The target is a bacterial phosphoesterase, or possibly one domain of it: MRVAVFSDTHDRFPLGLAERFSVGSADEIWHLGDVCEPSGLVEFEQLGVPLRVVQGNCDWDVRWPLSLTLERAGLRFYLTHIPPSPSEVRRDVHAVLHGHTHQPRDEMIGGLRWLNPGSASQPRGGSRAGFAWLEVEGGRLTRWERVLI

The starting binder is an antibody Fv: VH: DVQLQESGPSLVKPSQTLSLTCSVTGDLEDAGQWSWIRKFPGNRLEYMGYVVNAENTHYNPSLKSRISITRDTSKNQYYLDLNSVTTEDTATYYCANLSVDYWGQGTLVTVSA VL: DIVLTQSPATLSVTPGNSVSLSCRASQSSKSLAHWYQQKSHESPRLLIKYSSVRASGIPSRFRGRGRGTRFRLSINSVETEDFGMYFCQQSYKKPLTFGGGTKLEIK

Folding the sequences together gives this model.
């Protein structure tokens, strides 16, 4: 299973990104918040694969949840915009995916993997705009690969 | 595809609890907010509330003391309990997720002596 | 609560003609207003999201516009399958609310 993960687009959806997800054979798409202008998601919705969105700081649509817990290939993923403290995360979570900082993250803290694709449009801390491929198979996270835009 | 199906009684007596089940083909953890909506005679729609998990629920203030929405992910089901019903609770009840435009077929519940 | 007031309550039209349906919010809903169609014995179906974006599979004769407190749904060249109820709905403030509906019927 292959997931395209992006975040913090802030009304500046990169041109051609939805096509890259389609050509890259994304099975699902996760947006980790700060969409800001919801019409930017339309081209991703039209790809015909599931789109999951968590609410960020500039998001107003109260139908988007503040967090999601997803199970894929036997792994439990916690999606949120603002990274929680490690003590706030359920012990049965295998990875936390978040945005907010506009900086890429991939680190292990207490056996829990913390992932951030960075910002697709407004990178910070000297990082470059990007998204990430997440792949899971047979109870394992087999790929987390950041891709520059 | 995700499909939603309401089940439960079509007739409930005043003062009783109305209990409905929504069965979902698909993963309830996807999309986040699983809702109940009702349509009264005369075509007025009312959003009743949603559940994400036991700690993340929202209820319409007009129903707050009477409503409970719960879920069972192992069964791919979520539930509506509406206490102390009156004839004014007669409506078609839908389970729905509005962020992804999933709706059940609706079930008419009549509250009558 | 944000109250959505739809007008007219009933709109009679001959197929081929165009119509416009109004939805007024009691307070600003930004662009977070949506339009649903409900035909007899069917569940509601999303037509327009975010005030102006057609949902997947919705014909181009359906057009939405508006922001703030005033929203409009236009149907150009109404077809016989378009008759039924139309509801606006806002997602800016809890509780989510629906308008009272407009019935589109054959003249």
């Amino acid at each position: 299973m292959r997931v395209a993960v992006f975040s913090d687009t802030h009304d500046r959806f990169p041109l051609g990104l939805a096509e890259r997800f389609s050509v890259g054979s994304a099975d699902e798409i996760w947006h980790l918040g700060d969409v800001c202008e919801p019409s930017g998601l339309v081209e991703f919705e039209q790809l015909g694969v599931p789109l999951r969105v968590v609410q960020g700081n500039c998001d107003w649509d109260v139908r988007w949840p503040l967090s999601l817990t997803l199970e894929r290939a036997g792994l439990r993923f916690y999606l949120t915009h603002i990274p929680p403290s490690p003590s706030e995360v359920r012990r049965d979570v295998h990875a936390v995916l978040h945005g907010h900082t506009h900086q890429p993250r991939d680190e292990m803290i207490g056996g829990l993997r913390w992932l951030n694709p960075g910002s697709a449009s407004q990178p910070r801390g000297g990082s470059r705009a990007g998204f990430a491929w997440l792949e899971v198979e047979g109870g394992r996270l087999t790929r987390w690969e950041r891709v520059l835009i | 595809d995700v499909q939603l199906q309401e089940s439960g009684p079509s007739l409930v007596k005043p003062s009783q609890t109305l209990s409905l089940t929504c069965s979902v083909t698909g993963d309830l953890e996807d999309a986040g907010q699983w809702s109940w909506i009702r349509k009264f005679p005369g075509n007025r729609l009312e959003y009743m509330g949603y559940v994400v998990n036991a700690e993340n629920t929202h209820y319409n203030p007009s129903l707050k003391s009477r409503i409970s929405i719960t879920r069972d992910t192992s069964k791919n089901q979520y539930y509506l309990d509406l206490n102390s019903v009156t004839t004014e609770d007669t409506a078609t009840y839908y389970c729905a997720n509005l962020s992804v435009d999933y709706w059940g077929q609706g079930t008419l519940v009549t509250v009558s002596a | 609560d944000i109250v959505l007031t739809q007008s007219p309550a009933t709109l009679s039209v001959t197929p081929g003609n165009s119509v416009s349906l109004s939805c007024r919010a009691s307070q600003s809903s930004k662009s977070l207003a949506h339009w649903y169609q409900q035909k007899s014995h069917e569940s509601p179906r999303l037509l327009i999201k975010y005030s102006s974006v057609r949902a997947s599979g919705i014909p181009s004769r359906f057009r939405g516009r508006g922001r703030g407190t005033r929203f409009r749904l236009s149907i150009n060249s109404v077809e016989t399958e378009d008759f039924g109820m139309y509801f606006c709905q806002q997602s800016y403030k809890k509780p989510l609310t629906f308008g009272g509906g407009t019935k589109l019927e054959i003249k």

The site combines a loop stretch (Trp60 to Pro65, and Ser67), strand residues (Arg52, and Leu68 to Arg72), and helical residues (Pro38, Ser39, Val42 and Glu45) with the adjoining Glu37. Binder residues carry H: or L: for the heavy or light chain, numbered sequentially along each, and unprefixed residues belong to the target. All structures and outcomes here are computed, and none has been measured. Each mutant is compared with the template, the best design so far, which is initially the starting Fv.

## Mutant 1

With H:E29W, L:K30N and L:S91F, the modelled interaction gets weaker. The mutations put aromatic rings into CDR-H1 and CDR-L3 and take a positive charge out of CDR-L1. Neither the starting Fv nor this mutant docks convincingly, so contacts cannot explain the difference.

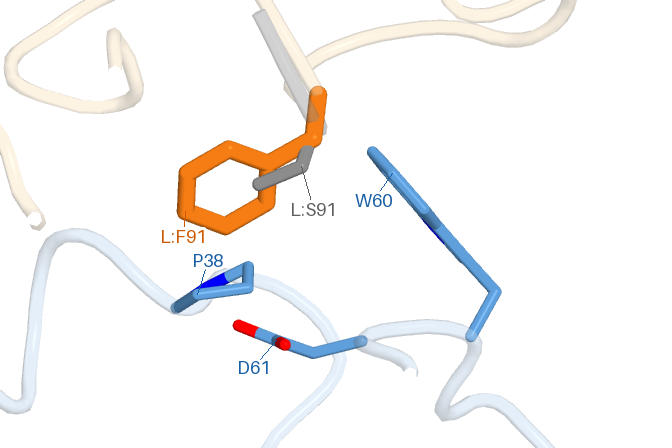
L:S91F near Pro38, Trp60 and Asp61, with the old binder laid onto the new pose and, as in all close-ups, the old side chain gray, the new one orange and target residues blue. Dashes in these pictures mark polar contacts in a single prediction; some don't hold up in repeat predictions, and the text doesn't count them.

## Mutant 2

H:D30Y, H:A31L and L:Y50N come out behind in the prediction. CDR-H1 becomes bulkier and less acidic while CDR-L2 loses a ring, but the placement remains too uncertain to interpret.

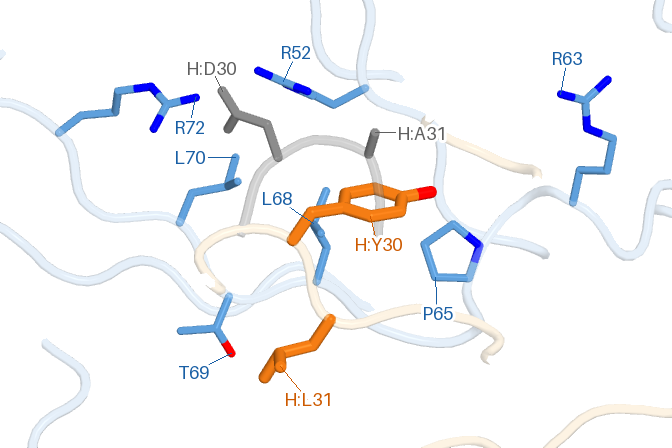
H:D30Y and H:A31L, with target residues including Arg52, Leu68, Leu70 and Arg72.

## Mutant 3

H:A31S, H:N53D and L:L32G make the modelled interaction much stronger, and this mutant becomes the template. The Fv now has a credible pose, although the new residues themselves touch little. H:Ser31 in CDR-H1 brushes Leu68, L:Gly32 in CDR-L1 grazes Trp60, and H:Asp53 in CDR-H2 has no consistent partner. Removing the leucine may make room for Trp60, but the three mutations cannot be credited separately.

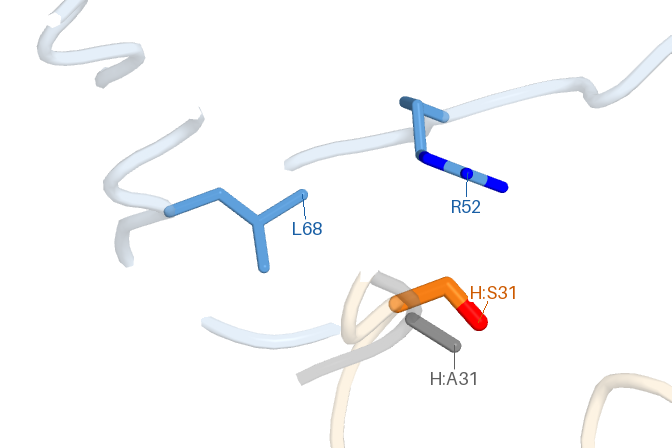
H:A31S beside Arg52 and Leu68.

## Mutant 4

The modelled interaction weakens with H:E29D, H:L98F and L:L96E. H:Glu29 lies against Arg52 and Leu70 and forms a salt bridge with Arg72; the shorter aspartate pairs with both arginines but gives up the packing. In CDR-H3, H:Phe98 loses the leucine's light contact with Arg63. In CDR-L3, L:Glu96 keeps the leucine's contact with Arg63 and adds Val62, but forms no salt bridge, so it may be paying to shed water without compensation. New contacts elsewhere, including a hydrogen bond from H:Gln33 to the Arg63 backbone, do not rescue the mutant.

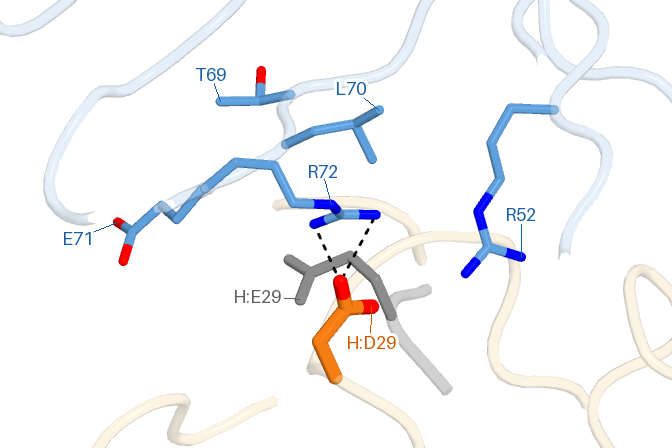
H:E29D with Arg52, Leu70 and Arg72.

## Mutant 5

H:V52S, L:K30Y and L:S91M fall far behind in the prediction, and the pose becomes unreliable. In the template, H:Val52 has no persistent contact and L:Lys30 rests on Trp60. L:Ser91 is more deeply involved: it hydrogen-bonds to Asp61, pairs backbone to backbone with Val62 and sits against Arg63. Methionine is larger and has no hydroxyl, which makes it a plausible, though unproven, cause.

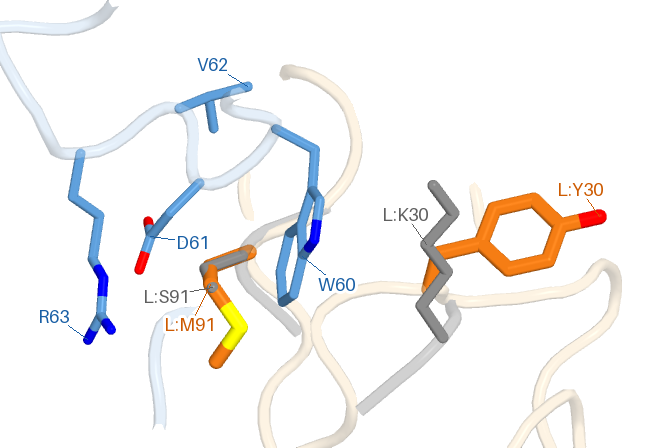
L:S91M and L:K30Y with Trp60 to Arg63, the mutant laid onto the template's pose.

## Mutant 6

For H:S31H, L:K30Y and L:V53F, the modelled interaction is weaker. H:His31 skims Arg52 as well as Leu68, L:Tyr30 takes over the lysine's contact with Trp60, and L:Phe53 in CDR-L2 extends from Val42 to Ser39. CDR-H1 gains salt bridges elsewhere, but H:Asp27 also comes close to the like-charged Glu71, which may offset them. The pose survives L:K30Y here, so that mutation alone probably does not explain the previous collapse.

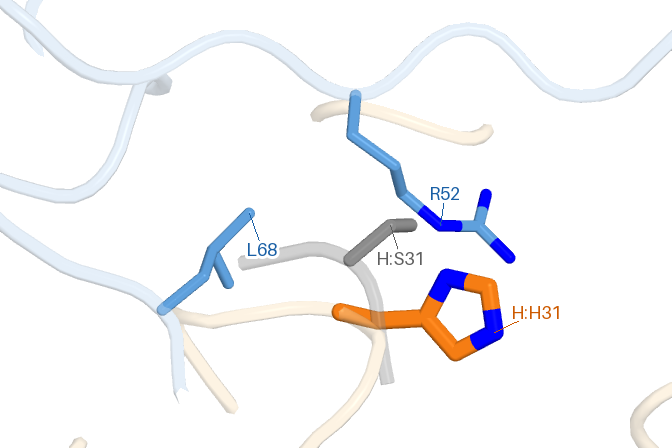
H:S31H beside Arg52 and Leu68.

## Mutant 7

H:L28T, L:S91E and L:Y92H leave the modelled interaction far weaker, with no dependable pose. H:Leu28 has no regular partner to lose, whereas L:Tyr92 lies against Trp60 and L:Ser91 holds the target loop. A glutamate at L:91 would put a negative charge where serine bonds to Asp61, so repulsion is a reasonable suspect.

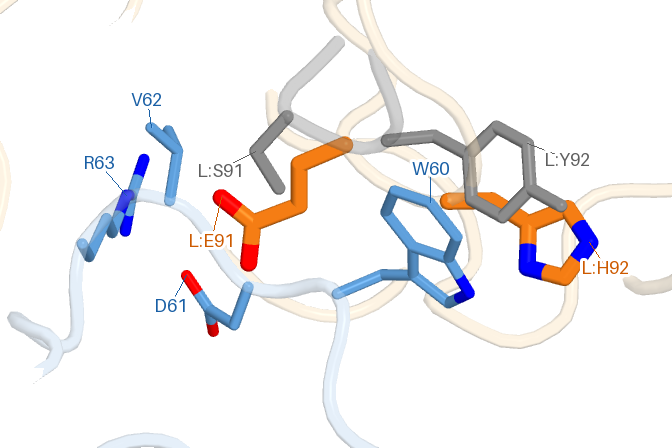
L:S91E and L:Y92H with Trp60, Asp61, Val62 and Arg63.

## Mutant 8

The combination of H:S99A, L:G32P and L:P95S comes out far behind in the prediction. H:Ala99 grazes Arg63 just as the serine does, and L:95 stays out of contact. L:Pro32, however, meets Pro38 instead of Trp60, and the pose shifts. L:Lys30 and L:Tyr50 both leave Trp60, and L:Tyr50 loses its hydrogen bond to Asp61, gaining a contact with Glu45 instead. Proline may be too rigid or bulky for a place that suits glycine.

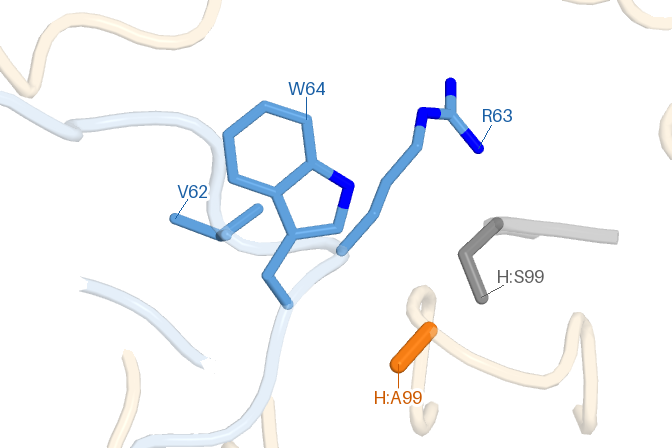
H:S99A near Val62, Arg63 and Trp64.

## Mutant 9

With H:Q33N and L:S29V, the modelled interaction gets stronger, and both are carried forward. H:Gln33 in CDR-H1 hydrogen-bonds to the Val62 backbone and leans on Arg63; the shorter asparagine bonds to the Arg63 backbone instead. In CDR-L1, L:Val29 just reaches Trp60, which the serine does not reliably contact. Either a better-placed amide or a little more nonpolar surface could account for the gain.

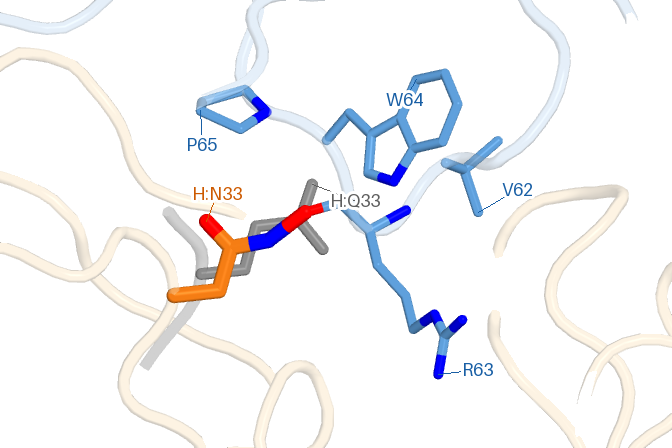
H:Q33N beside Val62, Arg63, Trp64 and Pro65.

## Mutant 10

L:K30L, L:V53M and L:S91F sharply weaken the modelled interaction. L:Leu30 retains Trp60, and L:Met53 adds Ser39 to the valine's contact with Val42. L:Phe91 preserves the backbone pairing with Val62 and the contact with Arg63, but loses the hydrogen bond to Asp61. Every replacement of L:Ser91 so far has been in a losing mutant, which suggests a need for its small hydroxyl side chain, although none was made alone.

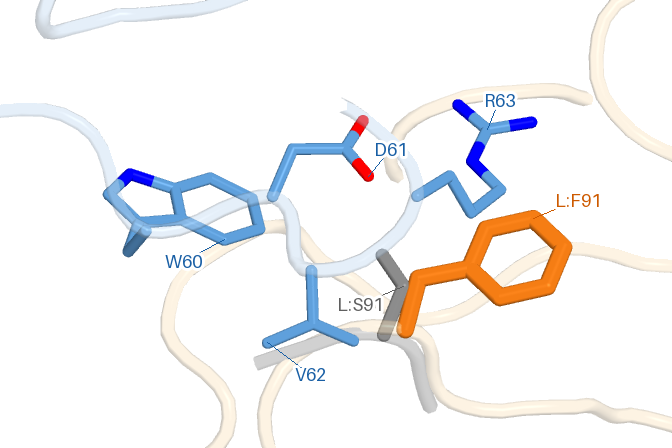
L:S91F with Trp60, Asp61, Val62 and Arg63.

## Mutant 11

H:E29L, on its own, comes out ahead in the prediction and joins the template. By this stage H:Glu29 no longer holds the target, and the leucine makes no lasting contact either. The gains are next door, where H:Asp27 forms a salt bridge with Arg52 and H:Ser31 a hydrogen bond to Arg72. The effect therefore looks indirect, perhaps because removing one charge from this acidic loop lets it settle against the arginines.

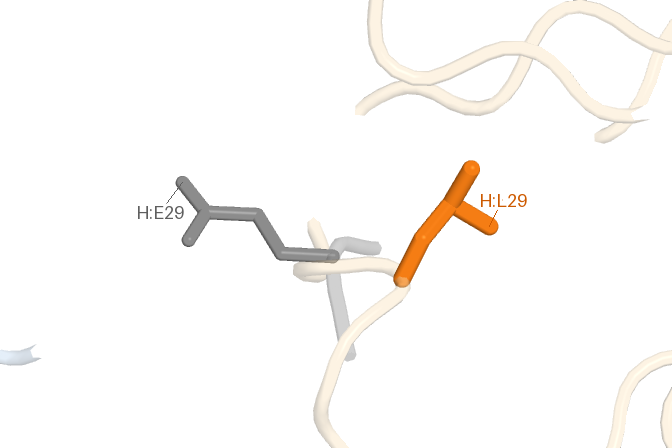
H:E29L, with no target residue close enough to be drawn.

## Mutant 12

H:N33S, H:H58F and L:Y92V strengthen the modelled interaction and give the next template. H:Ser33 trades the asparagine's bond to the Arg63 backbone for a glancing contact, H:58 in CDR-H2 stays clear of the target, and L:Val92 meets Trp60 as the tyrosine does. H:Ser31 also loses a hydrogen bond to Arg52. The contacts do not explain this improvement, but they indicate that neither the H:33 bond nor a ring at L:92 is essential.

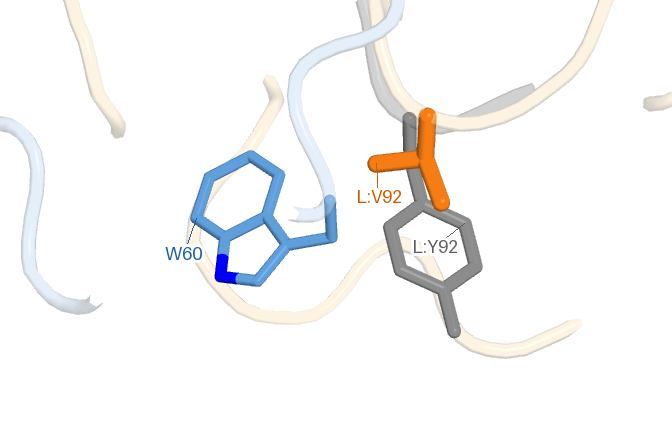
L:Y92V beside Trp60.

## Mutant 13

H:S33D, L:S31H and L:V92L put the design far behind in the prediction. H:Asp33 brushes Val62, Arg63 and Pro65 without forming a salt bridge. L:His31 presses on Trp60, where the serine only skims Trp60 and Glu37, and L:Leu92 keeps its contact with the same ring. H:Ser31 regains its bond to Arg52, but H:Val52 comes off Pro65 and L:Val53 off Val42. Two enlarged side chains around Trp60 may be displacing the Fv.

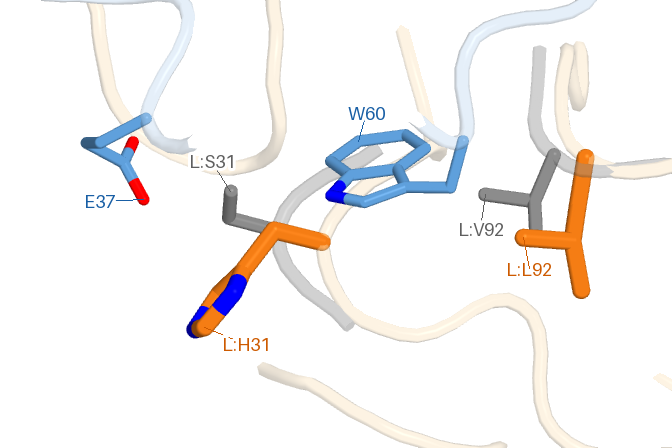
L:V92L and L:S31H with Glu37 and Trp60.

## Mutant 14

The modelled interaction becomes much weaker with H:D27G, H:D30E and H:S31D. Glycine removes the H:Asp27 salt bridge to Arg52. H:Asp30 lies on Leu70, bonds to the Glu71 backbone and pairs with Arg72; the longer glutamate loses all of this and approaches the negative charge of Glu71. H:Asp31 replaces the serine's contacts with salt bridges to Arg52 and Arg72, yet these do not compensate. The placement of an acid seems to matter more than its mere presence.

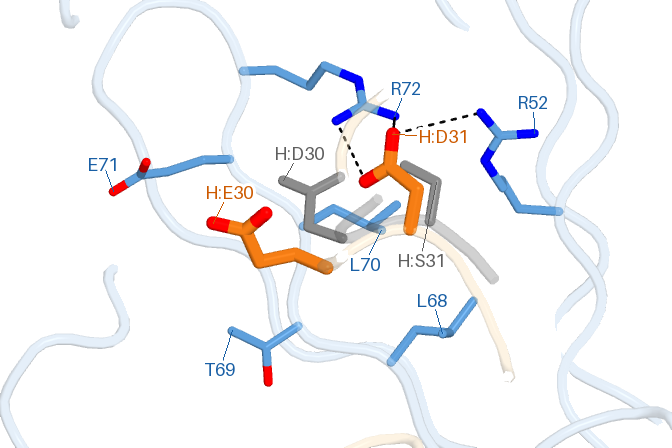
H:D30E and H:S31D with Arg52, Leu70, Glu71 and Arg72.

## Mutant 15

H:G32L and L:H34E come out well behind the template in the prediction. Locally both look attractive: H:Leu32 lies against Arg52, where glycine only grazes Leu68, and L:Glu34 turns the histidine's contact with Arg63 into a salt bridge. However, H:Asp30 leaves Leu70, H:Ser31 loses its bond to Arg72, and H:Val52 parts from Pro65. The leucine may distort CDR-H1, though the glutamate could share the blame.

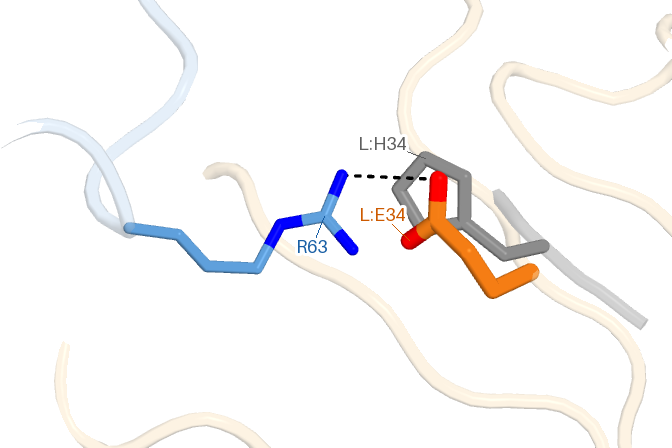
L:H34E beside Arg63.

## Mutant 16

With H:D30W and L:Y50S, the modelled interaction weakens greatly. H:Trp30 spreads over Thr69, Glu71 and Arg76, but forfeits the aspartate's hydrogen bond and salt bridge. L:Tyr50 stretches across Pro38, Trp60 and Asp61 and hydrogen-bonds to Asp61 and Arg63, whereas serine manages only faint contact with Pro38 and Trp60. H:Leu98 gains contact with Arg63 while H:Val52 loses Pro65. Two well-connected residues go at once, and either loss could be costly.

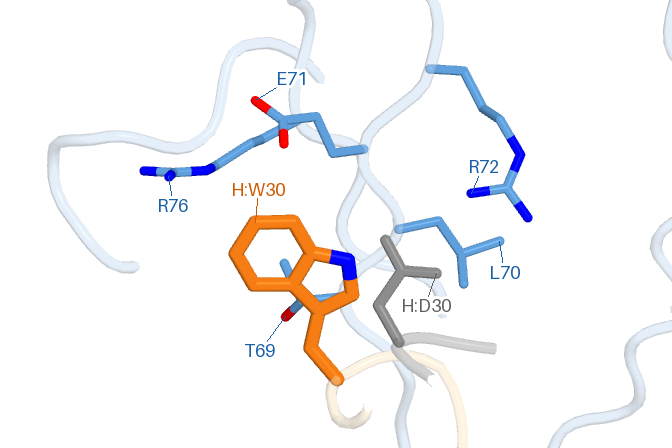
H:D30W with Thr69, Glu71, Arg72 and Arg76.

## Mutant 17

H:S31Y, L:K49S and L:Q89L come out behind in the prediction. H:Tyr31 reaches Arg52, Val53, Pro65 and Leu68 and bonds to the Val53 backbone, but the serine's bond to Arg72 disappears. Framework L:Ser49 merely brushes Val42 in place of the lysine's salt bridge with Glu45, and L:Leu89 loses the glutamine's slight contact with Arg63. H:Ser99 gains a bond to the Arg63 backbone, while H:Asp30 lets go of Glu71 and H:Val52 of Pro65. The extra aromatic surface apparently does not repay these losses.

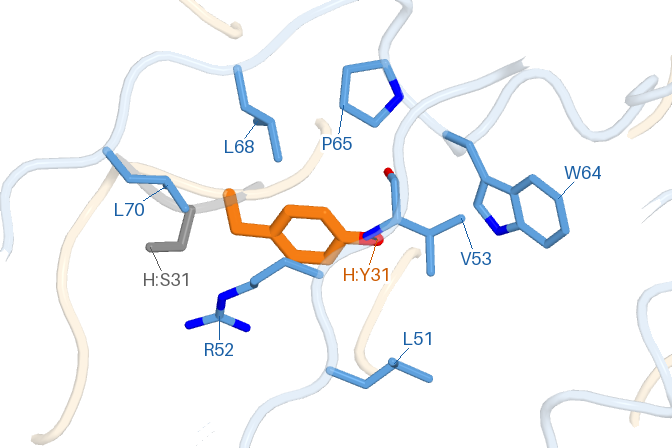
H:S31Y with Arg52, Val53, Pro65 and Leu68.

## What the target wants

The best design is mutant 12, which is far ahead of the starting Fv in the prediction and has a confidently modelled interface. Relative to the start, it carries H:E29L, H:A31S, H:Q33S, H:N53D, H:H58F, L:S29V, L:L32G and L:Y92V.

Its sequence is: VH: DVQLQESGPSLVKPSQTLSLTCSVTGDLLDSGSWSWIRKFPGNRLEYMGYVVDAENTFYNPSLKSRISITRDTSKNQYYLDLNSVTTEDTATYYCANLSVDYWGQGTLVTVSA VL: DIVLTQSPATLSVTPGNSVSLSCRASQSVKSGAHWYQQKSHESPRLLIKYSSVRASGIPSRFRGRGRGTRFRLSINSVETEDFGMYFCQQSVKKPLTFGGGTKLEIK

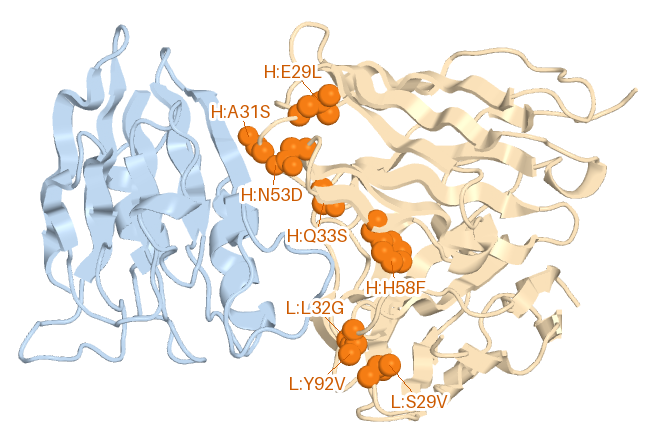
The whole final complex, with the target pale blue, the binder pale orange and the side chains that differ from the start as orange spheres.

The predictions favor a light chain that grips the loop from Trp60 to Arg63, with a small hydroxyl side chain at L:91 and a tyrosine at L:50, both bonding to Asp61. Trp60 is met by L:Lys30 and a compact L:Val92, with glycine at L:32 probably leaving room. Arg63 is surrounded by L:His34 and L:Leu96 and bonds to the backbone of H:Leu98, while L:Lys94 rests on Val62. On the helical side, L:Val53 covers Val42 and L:Lys49 supplies a positive charge for Glu45.

In the heavy chain, the predictions favor short polar residues facing the strand arginines: H:Asp27 for Arg52, and H:Asp30 and H:Ser31 for Arg72. A nonpolar leucine does better than glutamate at H:29, the only mutation tested alone, and H:Val52 provides a small hydrophobic partner for Pro65.

Since the other mutations come in groups, the warnings are inferences. The predictions disfavor bulk at H:30 to H:32 and L:91, proline at L:32, and acids placed around Arg63 simply because it is positive. Here, a new salt bridge or a larger contact surface is a poor trade for the existing hydrogen bonds and close fit.